Q: The target is a bacterial HigA family addiction module antidote protein: MKDLQDMVHGRKTRPAHPGEVISDILEDLEMTQTNFAEILGVSRRTVNEIIQGRRPVTVDMAIRIGKALGNGPQLWLNLQQKVDIWDAIQAHEEDYSKVTTIAS

The starting binder is an antibody Fv: VH: EVQLVQSGAEVKKPGASVKVSCKASGYDFRKSTIHWVRQAPGQGLEWIGGILILVDRTYYRRKFQGRVTMTADTSTSTVYMELSSLRSEDTAVYYCARVFTSKGQSGDALDYWGQGTLVTVSS VL: DVQVTQSPSSLSASVGDRVTITCRSSQSVEDSQDDSVVSWYLHKPGKAPQLLIYDGSNRLSGVPDRFSGSGSGTDFTLTISSLQPEDFATYYCLQTLGSLSTFGQGTKVEIK

Backbone model:
């Protein structure tokens, strides 16, 4: 991937935060954020902030969520990584554009 | 339609136990949380505890810890609350209530309530 | 366990009055990494409680617009903007912190 647009796969809008996916799953399970937080062993505020997109899914949280939902940590880490790459490029595009690709 | 139907009134002596049932219908019983609430004569509502049925996890107010047990039987869609070592101050109407859920909901709230079960503890 | 205090314990008001009921924790939140969530209930004698407001400010479908909730942290308010004859009842807040919940002692609203 040689330019910044390739790194975001041609996207023009921010990728969905993993919290949006979690919110959809809780709706399907008919589960409140309080219920999910209890299962994960974390505070309700932590779950709420992830769902609202204000807190990242860390490795610890990806493991907890992945075990609770039975889909492992990698899905959650991948979703968070896509958002992190997008946000970094939007915030620092000028700085990253100065990085020269080494021809191989 | 969602319904919670509770067992009938009970009269107990001090030191006994009571087990109140709450039969649910009209929704997916396994995907719910049930809370128990009581109201003693002339008093306000008092939260006792709840059961998250999907994972069979219970949580009780400290005051009731050690005296209360909540269980669920998914084959009959029924939740039970058992209160032991009864005292006269346990005389109350006991309610079961279902946790309301909607997209984006943060905390538990109680939308459907049983009709209440009067438990009288007489000396 | 946290105690929850409602104010006032009772009030009398006329139809059309603005009524404000507060719900307050008697102690600081023990876990600074979590916050309270509040729901509000209307309770009439001989009937089960009715949910009015969830998550602090969200009105349940079918609840009249005159009911509104606000607040954050440990301090929450229910407001009835224009009291109606059918609003005679006792009102309760349920404050939840973590997996544990506590009712306020109730506020009896009487119509003059």

Where do they meet?

A: The site is mostly helical. It runs from an acidic stretch around target D24 to E30, through the polar T32 to N35, past E38 and I39, to the basic R44 and R45. The heavy chain covers most of it, while light CDR-L1 faces the arginines. Numbering is sequential along each chain. All structures and binding changes here are computed, and none is confirmed by measurement.

Q: What happens with heavy G107->Q and D108->S together, in CDR-H3?

A: The predicted effect is strongly negative. Heavy G107 lies close to target T32 and T34, and heavy D108 hydrogen-bonds to that T32. The candidate cannot be placed reliably on the target. Glutamine may crowd the loop, but neither mutation can be blamed alone.

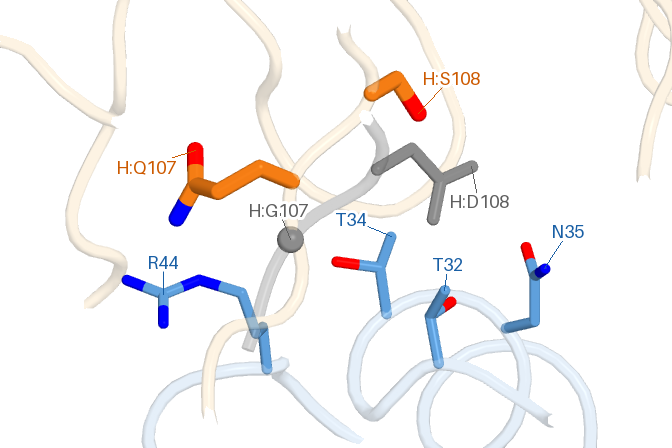
Heavy G107->Q and D108->S, with old side chains in gray, new ones in orange, and target T32, T34, N35 and R44 in blue. Throughout, dashed lines are the polar contacts of just the one model drawn; the text follows the consensus of the predictions, so the two can differ.

Q: What about heavy S106->T in the same loop?

A: It is predicted to be tolerated, without gain. Threonine keeps the backbone hydrogen bonds to target Q33 and T34 but loses serine's side-chain bonds to target Q33 and R44. New packing against that Q33 and a salt bridge from light D34 to target R44 may compensate.

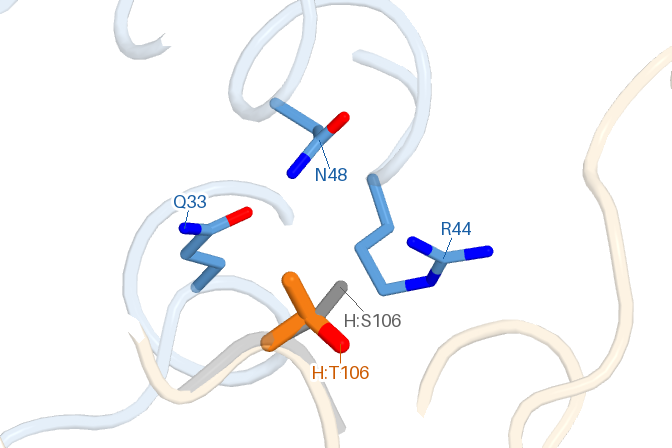
Heavy S106->T with target Q33, R44 and N48.

Q: And heavy L54->Y, in CDR-H2?

A: Predicted affinity is about the same. Leucine only grazes target M31, whereas the larger tyrosine rests against target L29 and M31, and heavy K103 gains a salt bridge to target E27. The contacts do not explain why these additions bring no benefit.

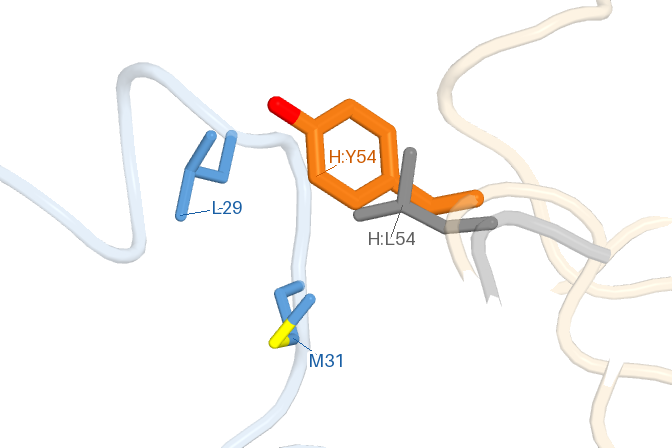
Heavy L54->Y with target L29 and M31.

Q: How does light V37->Y fare, in CDR-L1?

A: This candidate is expected to be a much weaker binder. Valine sits against target R44, and with tyrosine no dependable bound arrangement emerges. The space beside the arginine is probably too small for an aromatic ring.

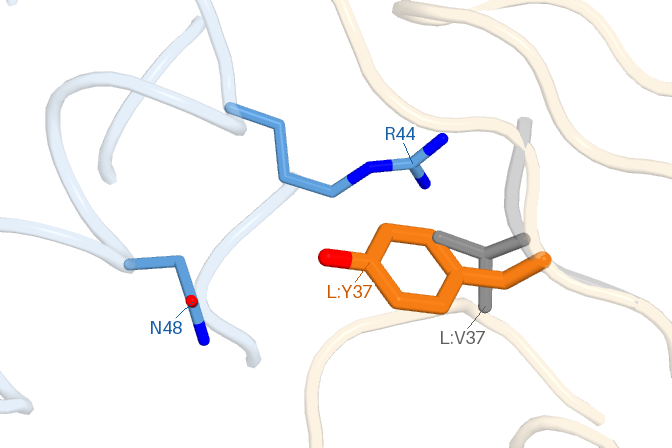
Light V37->Y with target R44 and N48.

Q: What does heavy T101->V do in CDR-H3?

A: The predicted effect is neutral. The two side chains have nearly the same shape and both lean on target E30, which suggests that the threonine hydroxyl contributes little.

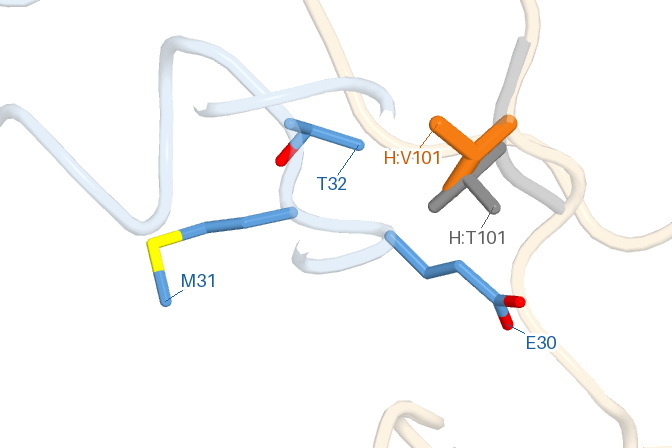
Heavy T101->V with target E30, M31 and T32.

Q: And heavy D108->Q?

A: Predicted affinity hardly moves. Aspartate's hydrogen bond to target T32 gives way to one with target N35, plus contact with target T34. Heavy S106 gains contacts with target R44 and N48 but loses its backbone bond to target Q33. It looks like an even trade.

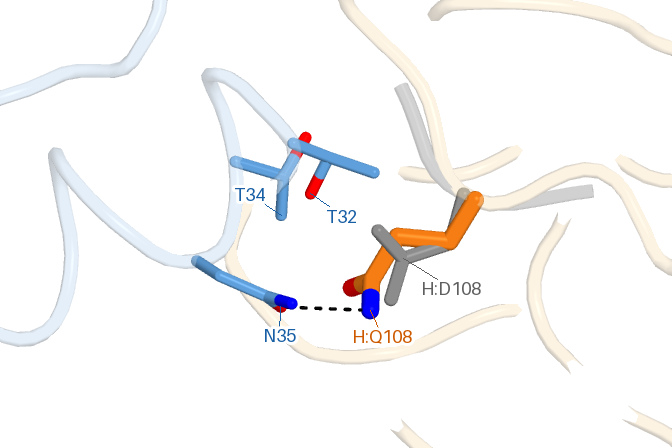
Heavy D108->Q with target T32, T34 and N35.

Q: What comes of heavy S106->H?

A: It is predicted to be tolerated, and the start remains the best design so far. Histidine retains the backbone bonds, lies against target Q33 and R44, and hydrogen-bonds to target R44 and N48, giving up serine's side-chain bond to Q33. Since serine, threonine and histidine fare alike, the backbone probably matters most here.

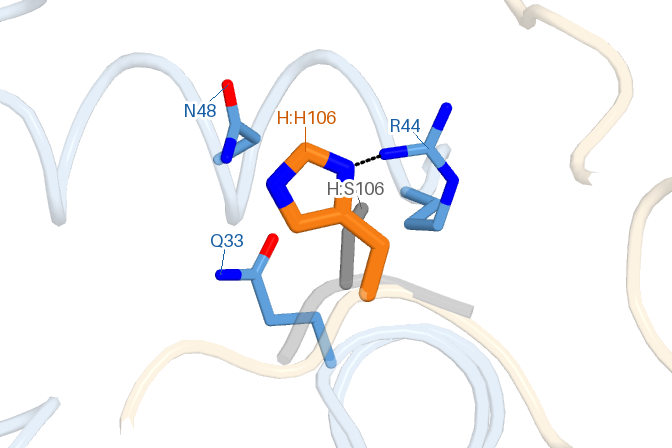
Heavy S106->H with target Q33, R44 and N48.

Q: What about heavy D108->N?

A: Predicted affinity is higher, making this the best design so far. Asparagine keeps the hydrogen bond to target T32, adds one to target N35 and settles against target T34. Its amide can donate hydrogen bonds as well as accept them. Glutamine has that chemistry too but loses the T32 bond, so the shorter reach likely matters.

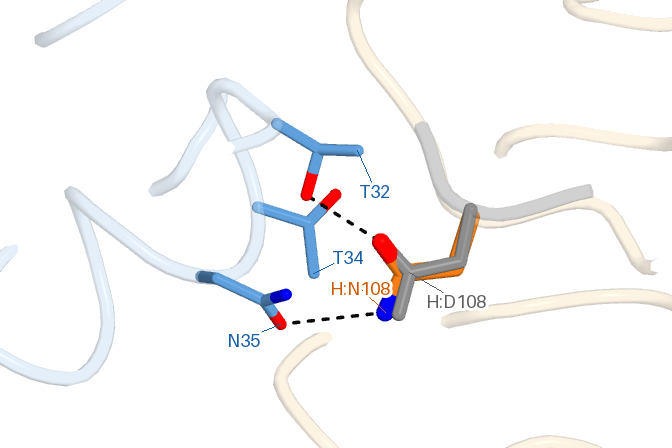
Heavy D108->N with target T32, T34 and N35.

Q: With heavy N108 carried forward, what does heavy R57->K do in CDR-H2?

A: The predicted effect is negative. Arginine both hydrogen-bonds to the backbone of target E38 and forms a salt bridge with it, while lysine keeps only the backbone bond. The heavy N108 bond to target N35 and the light D35 salt bridge to target R44 also go. Positive charge alone seems insufficient without arginine's length and broad tip.

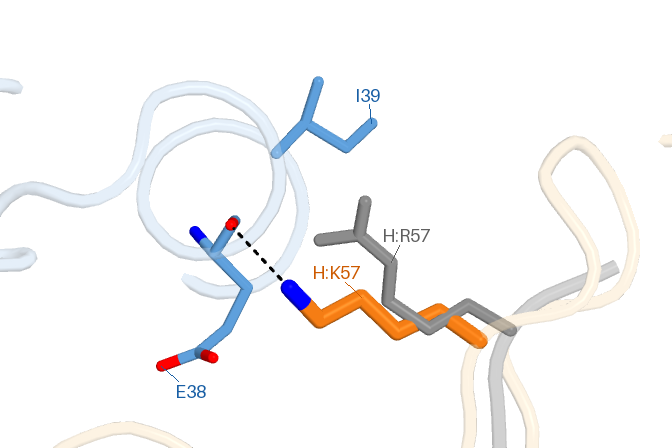
Heavy R57->K with target E38 and I39.

Q: And light S32->D, in CDR-L1?

A: It is expected to bind about as well, and is not kept. Serine's backbone hydrogen bond to target R45 fades to a glancing contact, and heavy K103 loses its salt bridge to target D24. The new negative charge finds no salt bridge with the nearby arginine.

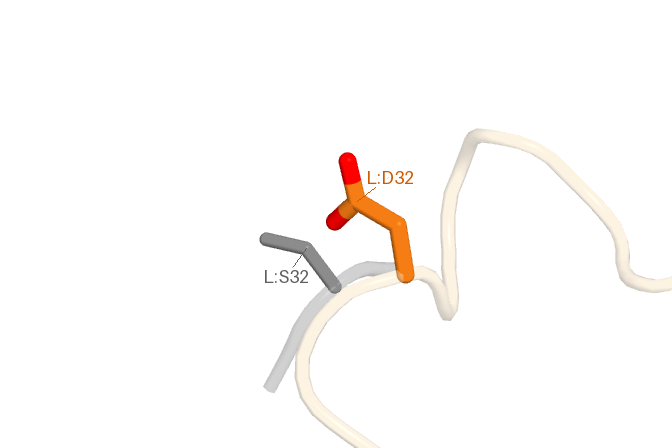
Light S32->D, with no target residue close enough to be drawn.

Q: How does heavy V99->T fare, in CDR-H3?

A: It is predicted to be damaging. Either residue only brushes target T32, but the surroundings shift. Heavy N108 loses its bond to that threonine, heavy L52 leaves target I39, and the backbone bond to target Q33 passes from heavy S106 to heavy Q105. A polar group here may unsettle the loop.

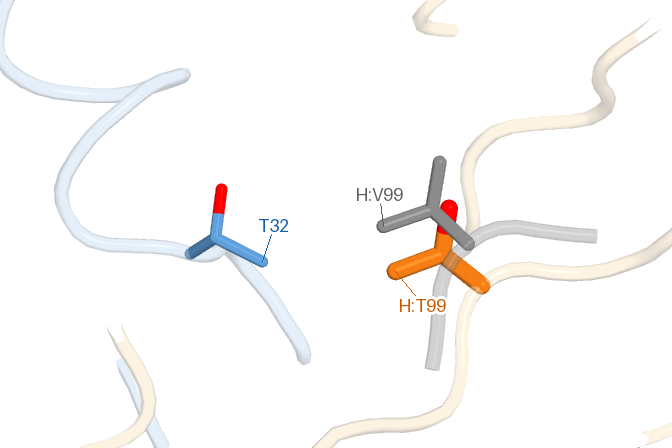
Heavy V99->T with target T32.

Q: What about heavy V55->G, in CDR-H2?

A: Predicted affinity is lower. Valine makes a hydrophobic contact with target I39 that glycine, lacking a side chain, almost entirely loses. Heavy L54 gains contact with target M31, apparently too little to compensate.

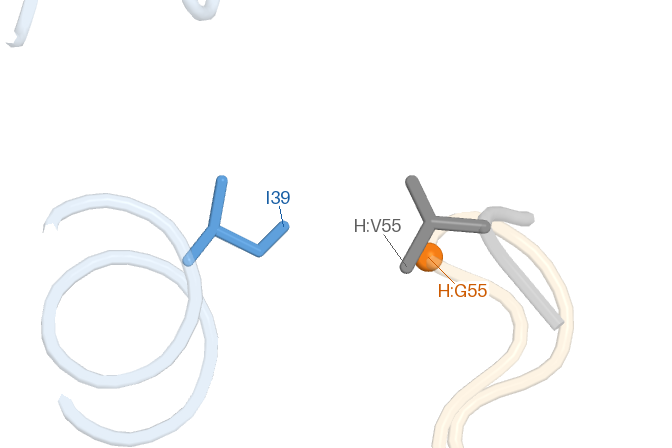
Heavy V55->G with target I39.

Q: And light D35->E, in CDR-L1?

A: This candidate is expected to be a weaker binder. Aspartate forms a salt bridge with target R44, whereas glutamate holds it only through a backbone hydrogen bond. The charge is unchanged, so the extra length probably misplaces the carboxylate.

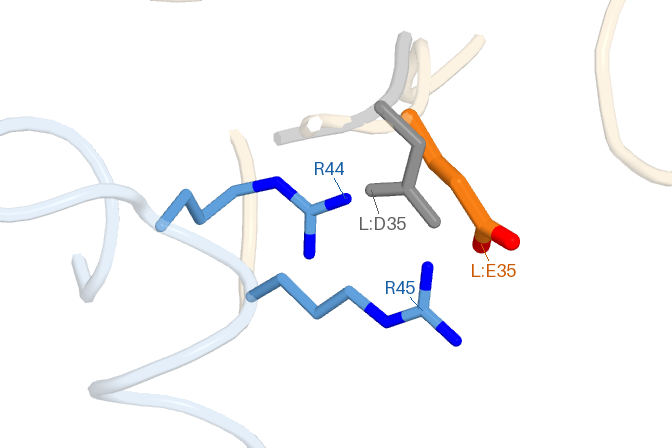
Light D35->E with target R44 and R45.

Q: What does heavy N108->R do?

A: It is predicted to be severely damaging. Asparagine fits among target T32, T34 and N35, while arginine yields no trustworthy model of the complex. A long, positively charged side chain probably cannot be accommodated in this compact polar spot.

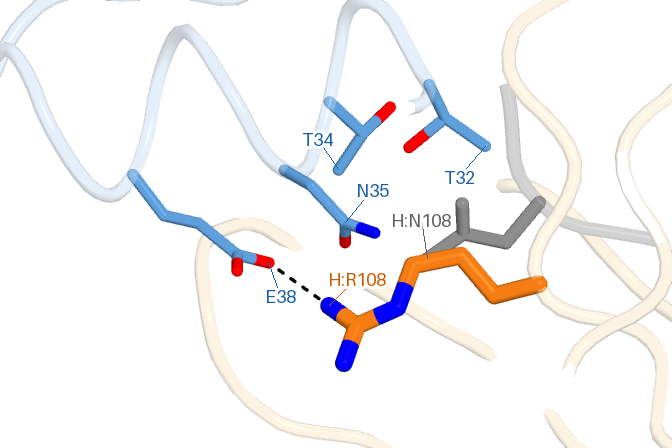
Heavy N108->R with target T32, T34, N35 and E38.

Q: What about heavy N108->D combined with light E30->L, in CDR-L1?

A: The predicted effect is negative. Aspartate keeps the bond to target T32 but loses target T34 and N35, and target R44 loses its salt bridge with light D35 and its packing with light V37. Light position 30 has no lasting target contact either way. The earlier comparison at heavy 108 points to the reversal, though the leucine may contribute.

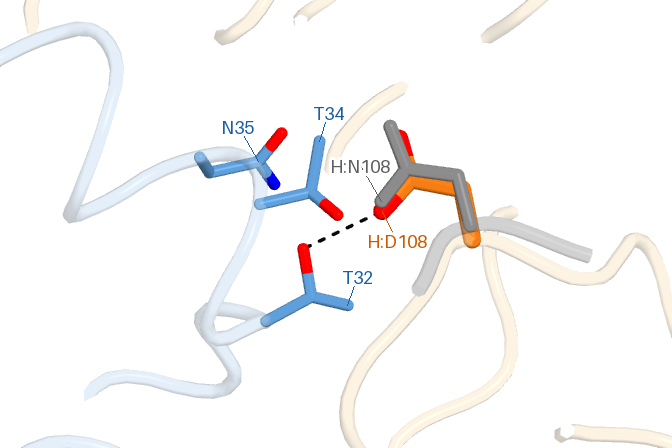
Heavy N108->D with target T32, T34 and N35.

Q: And heavy L52->I, in CDR-H2?

A: Predicted affinity is much higher, and this becomes the best design so far. Leucine lies against target N35 and I39, and isoleucine only against N35, so the contacts do not explain the gain. Branching nearer the backbone might steady the loop, but that is conjecture.

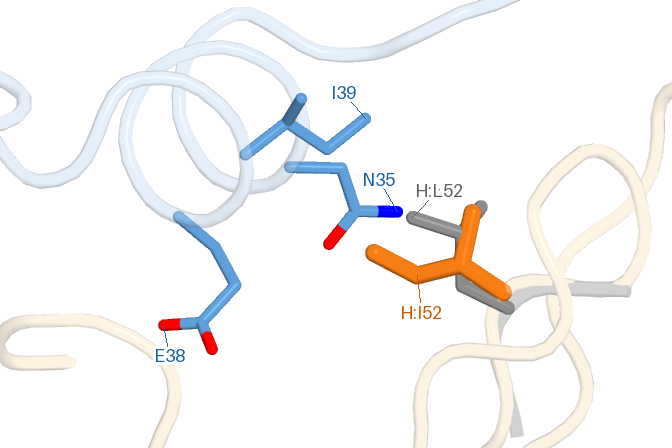
Heavy L52->I with target N35, E38 and I39.

Q: On that design, what do heavy Q105->T in CDR-H3 and light Q33->D in CDR-L1 do together?

A: The pair is predicted to be advantageous, and both are carried forward. Heavy T105 keeps glutamine's backbone bond to target Q33, against which heavy S106 now also rests. Light D33 loses a backbone bond to target S43 and only skims target S43 and R45. Negative charge may suit this basic patch, but neither mutation can be credited alone.

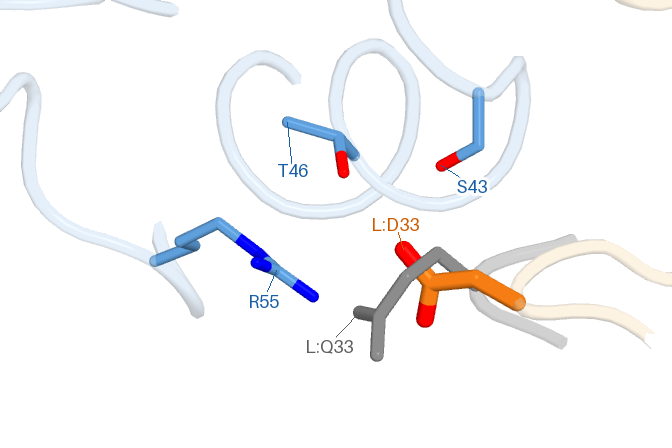
Light Q33->D with target S43, T46 and R55.

Q: What about heavy T33->N, in CDR-H1, with heavy N108->P?

A: Predicted affinity is far lower. Heavy position 33 loses its hydrogen bond to target N35, and proline, with no polar side chain, cannot replace the heavy N108 bonds to target T32 and N35. The heavy R57 salt bridge to target E38 also disappears. Disruption around target N35 is a likely cause, though each mutation's share is unknown.

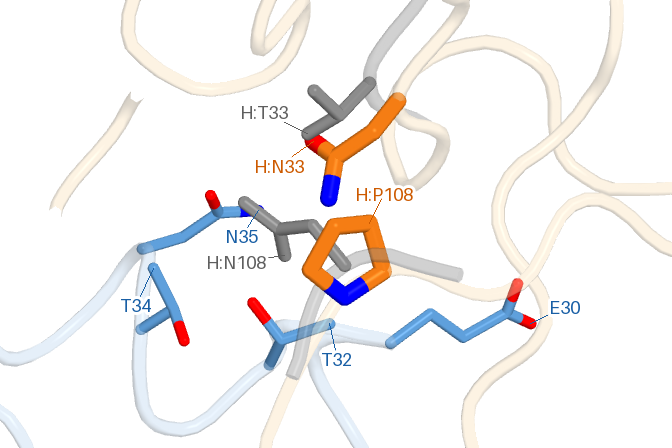
Heavy T33->N and N108->P with target E30, T32, T34 and N35.

Q: Which design comes out best overall?

A: It carries heavy L52->I, Q105->T and D108->N with light Q33->D, and is expected to be a much stronger binder than the start, with a confidently modelled interface. Its sequence is: VH: EVQLVQSGAEVKKPGASVKVSCKASGYDFRKSTIHWVRQAPGQGLEWIGGIIILVDRTYYRRKFQGRVTMTADTSTSTVYMELSSLRSEDTAVYYCARVFTSKGTSGNALDYWGQGTLVTVSS VL: DVQVTQSPSSLSASVGDRVTITCRSSQSVEDSDDDSVVSWYLHKPGKAPQLLIYDGSNRLSGVPDRFSGSGSGTDFTLTISSLQPEDFATYYCLQTLGSLSTFGQGTKVEIK

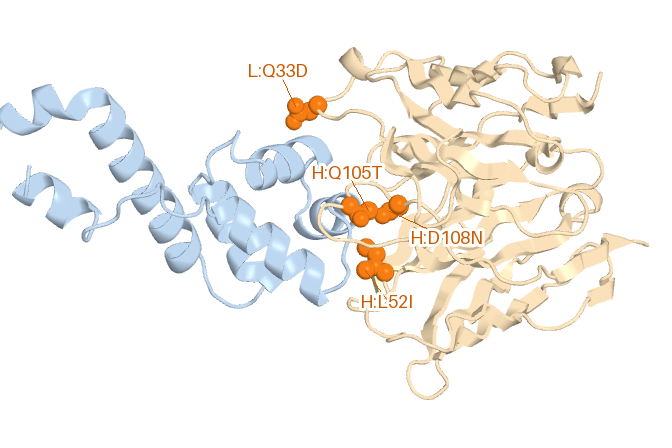
The whole final complex, with the target in pale blue, the binder in pale orange, and side chains that differ from the start as orange spheres.

Q: What does this target want from a binder?

A: At the polar centre, the predictions favor compact hydrogen-bonding side chains: asparagine at heavy 108, linking target T32 and N35, with heavy T33 also bonding to N35. Isoleucine is strongly preferred to leucine at heavy 52, beside that same target residue. Heavy 105 and 106 hold target Q33 and T34 through the backbone, and 106 accepts several side chains.

Around the centre, they favor hydrophobic valine at heavy 55 against target I39, arginine at heavy 57 for target E38, and the short aspartate at light 35 for target R44, with a small side chain such as valine at light 37. Toward the acidic stretch, where heavy K31 and K103 sit, extra packing from heavy 54 brings no predicted gain.

They argue against bulk at light 37, arginine at heavy 108, glycine at heavy 55 and polar threonine at heavy 99. Even swaps that preserve charge at heavy 57 and light 35 lower predicted affinity, so those salt bridges appear to need a matching shape and reach as well.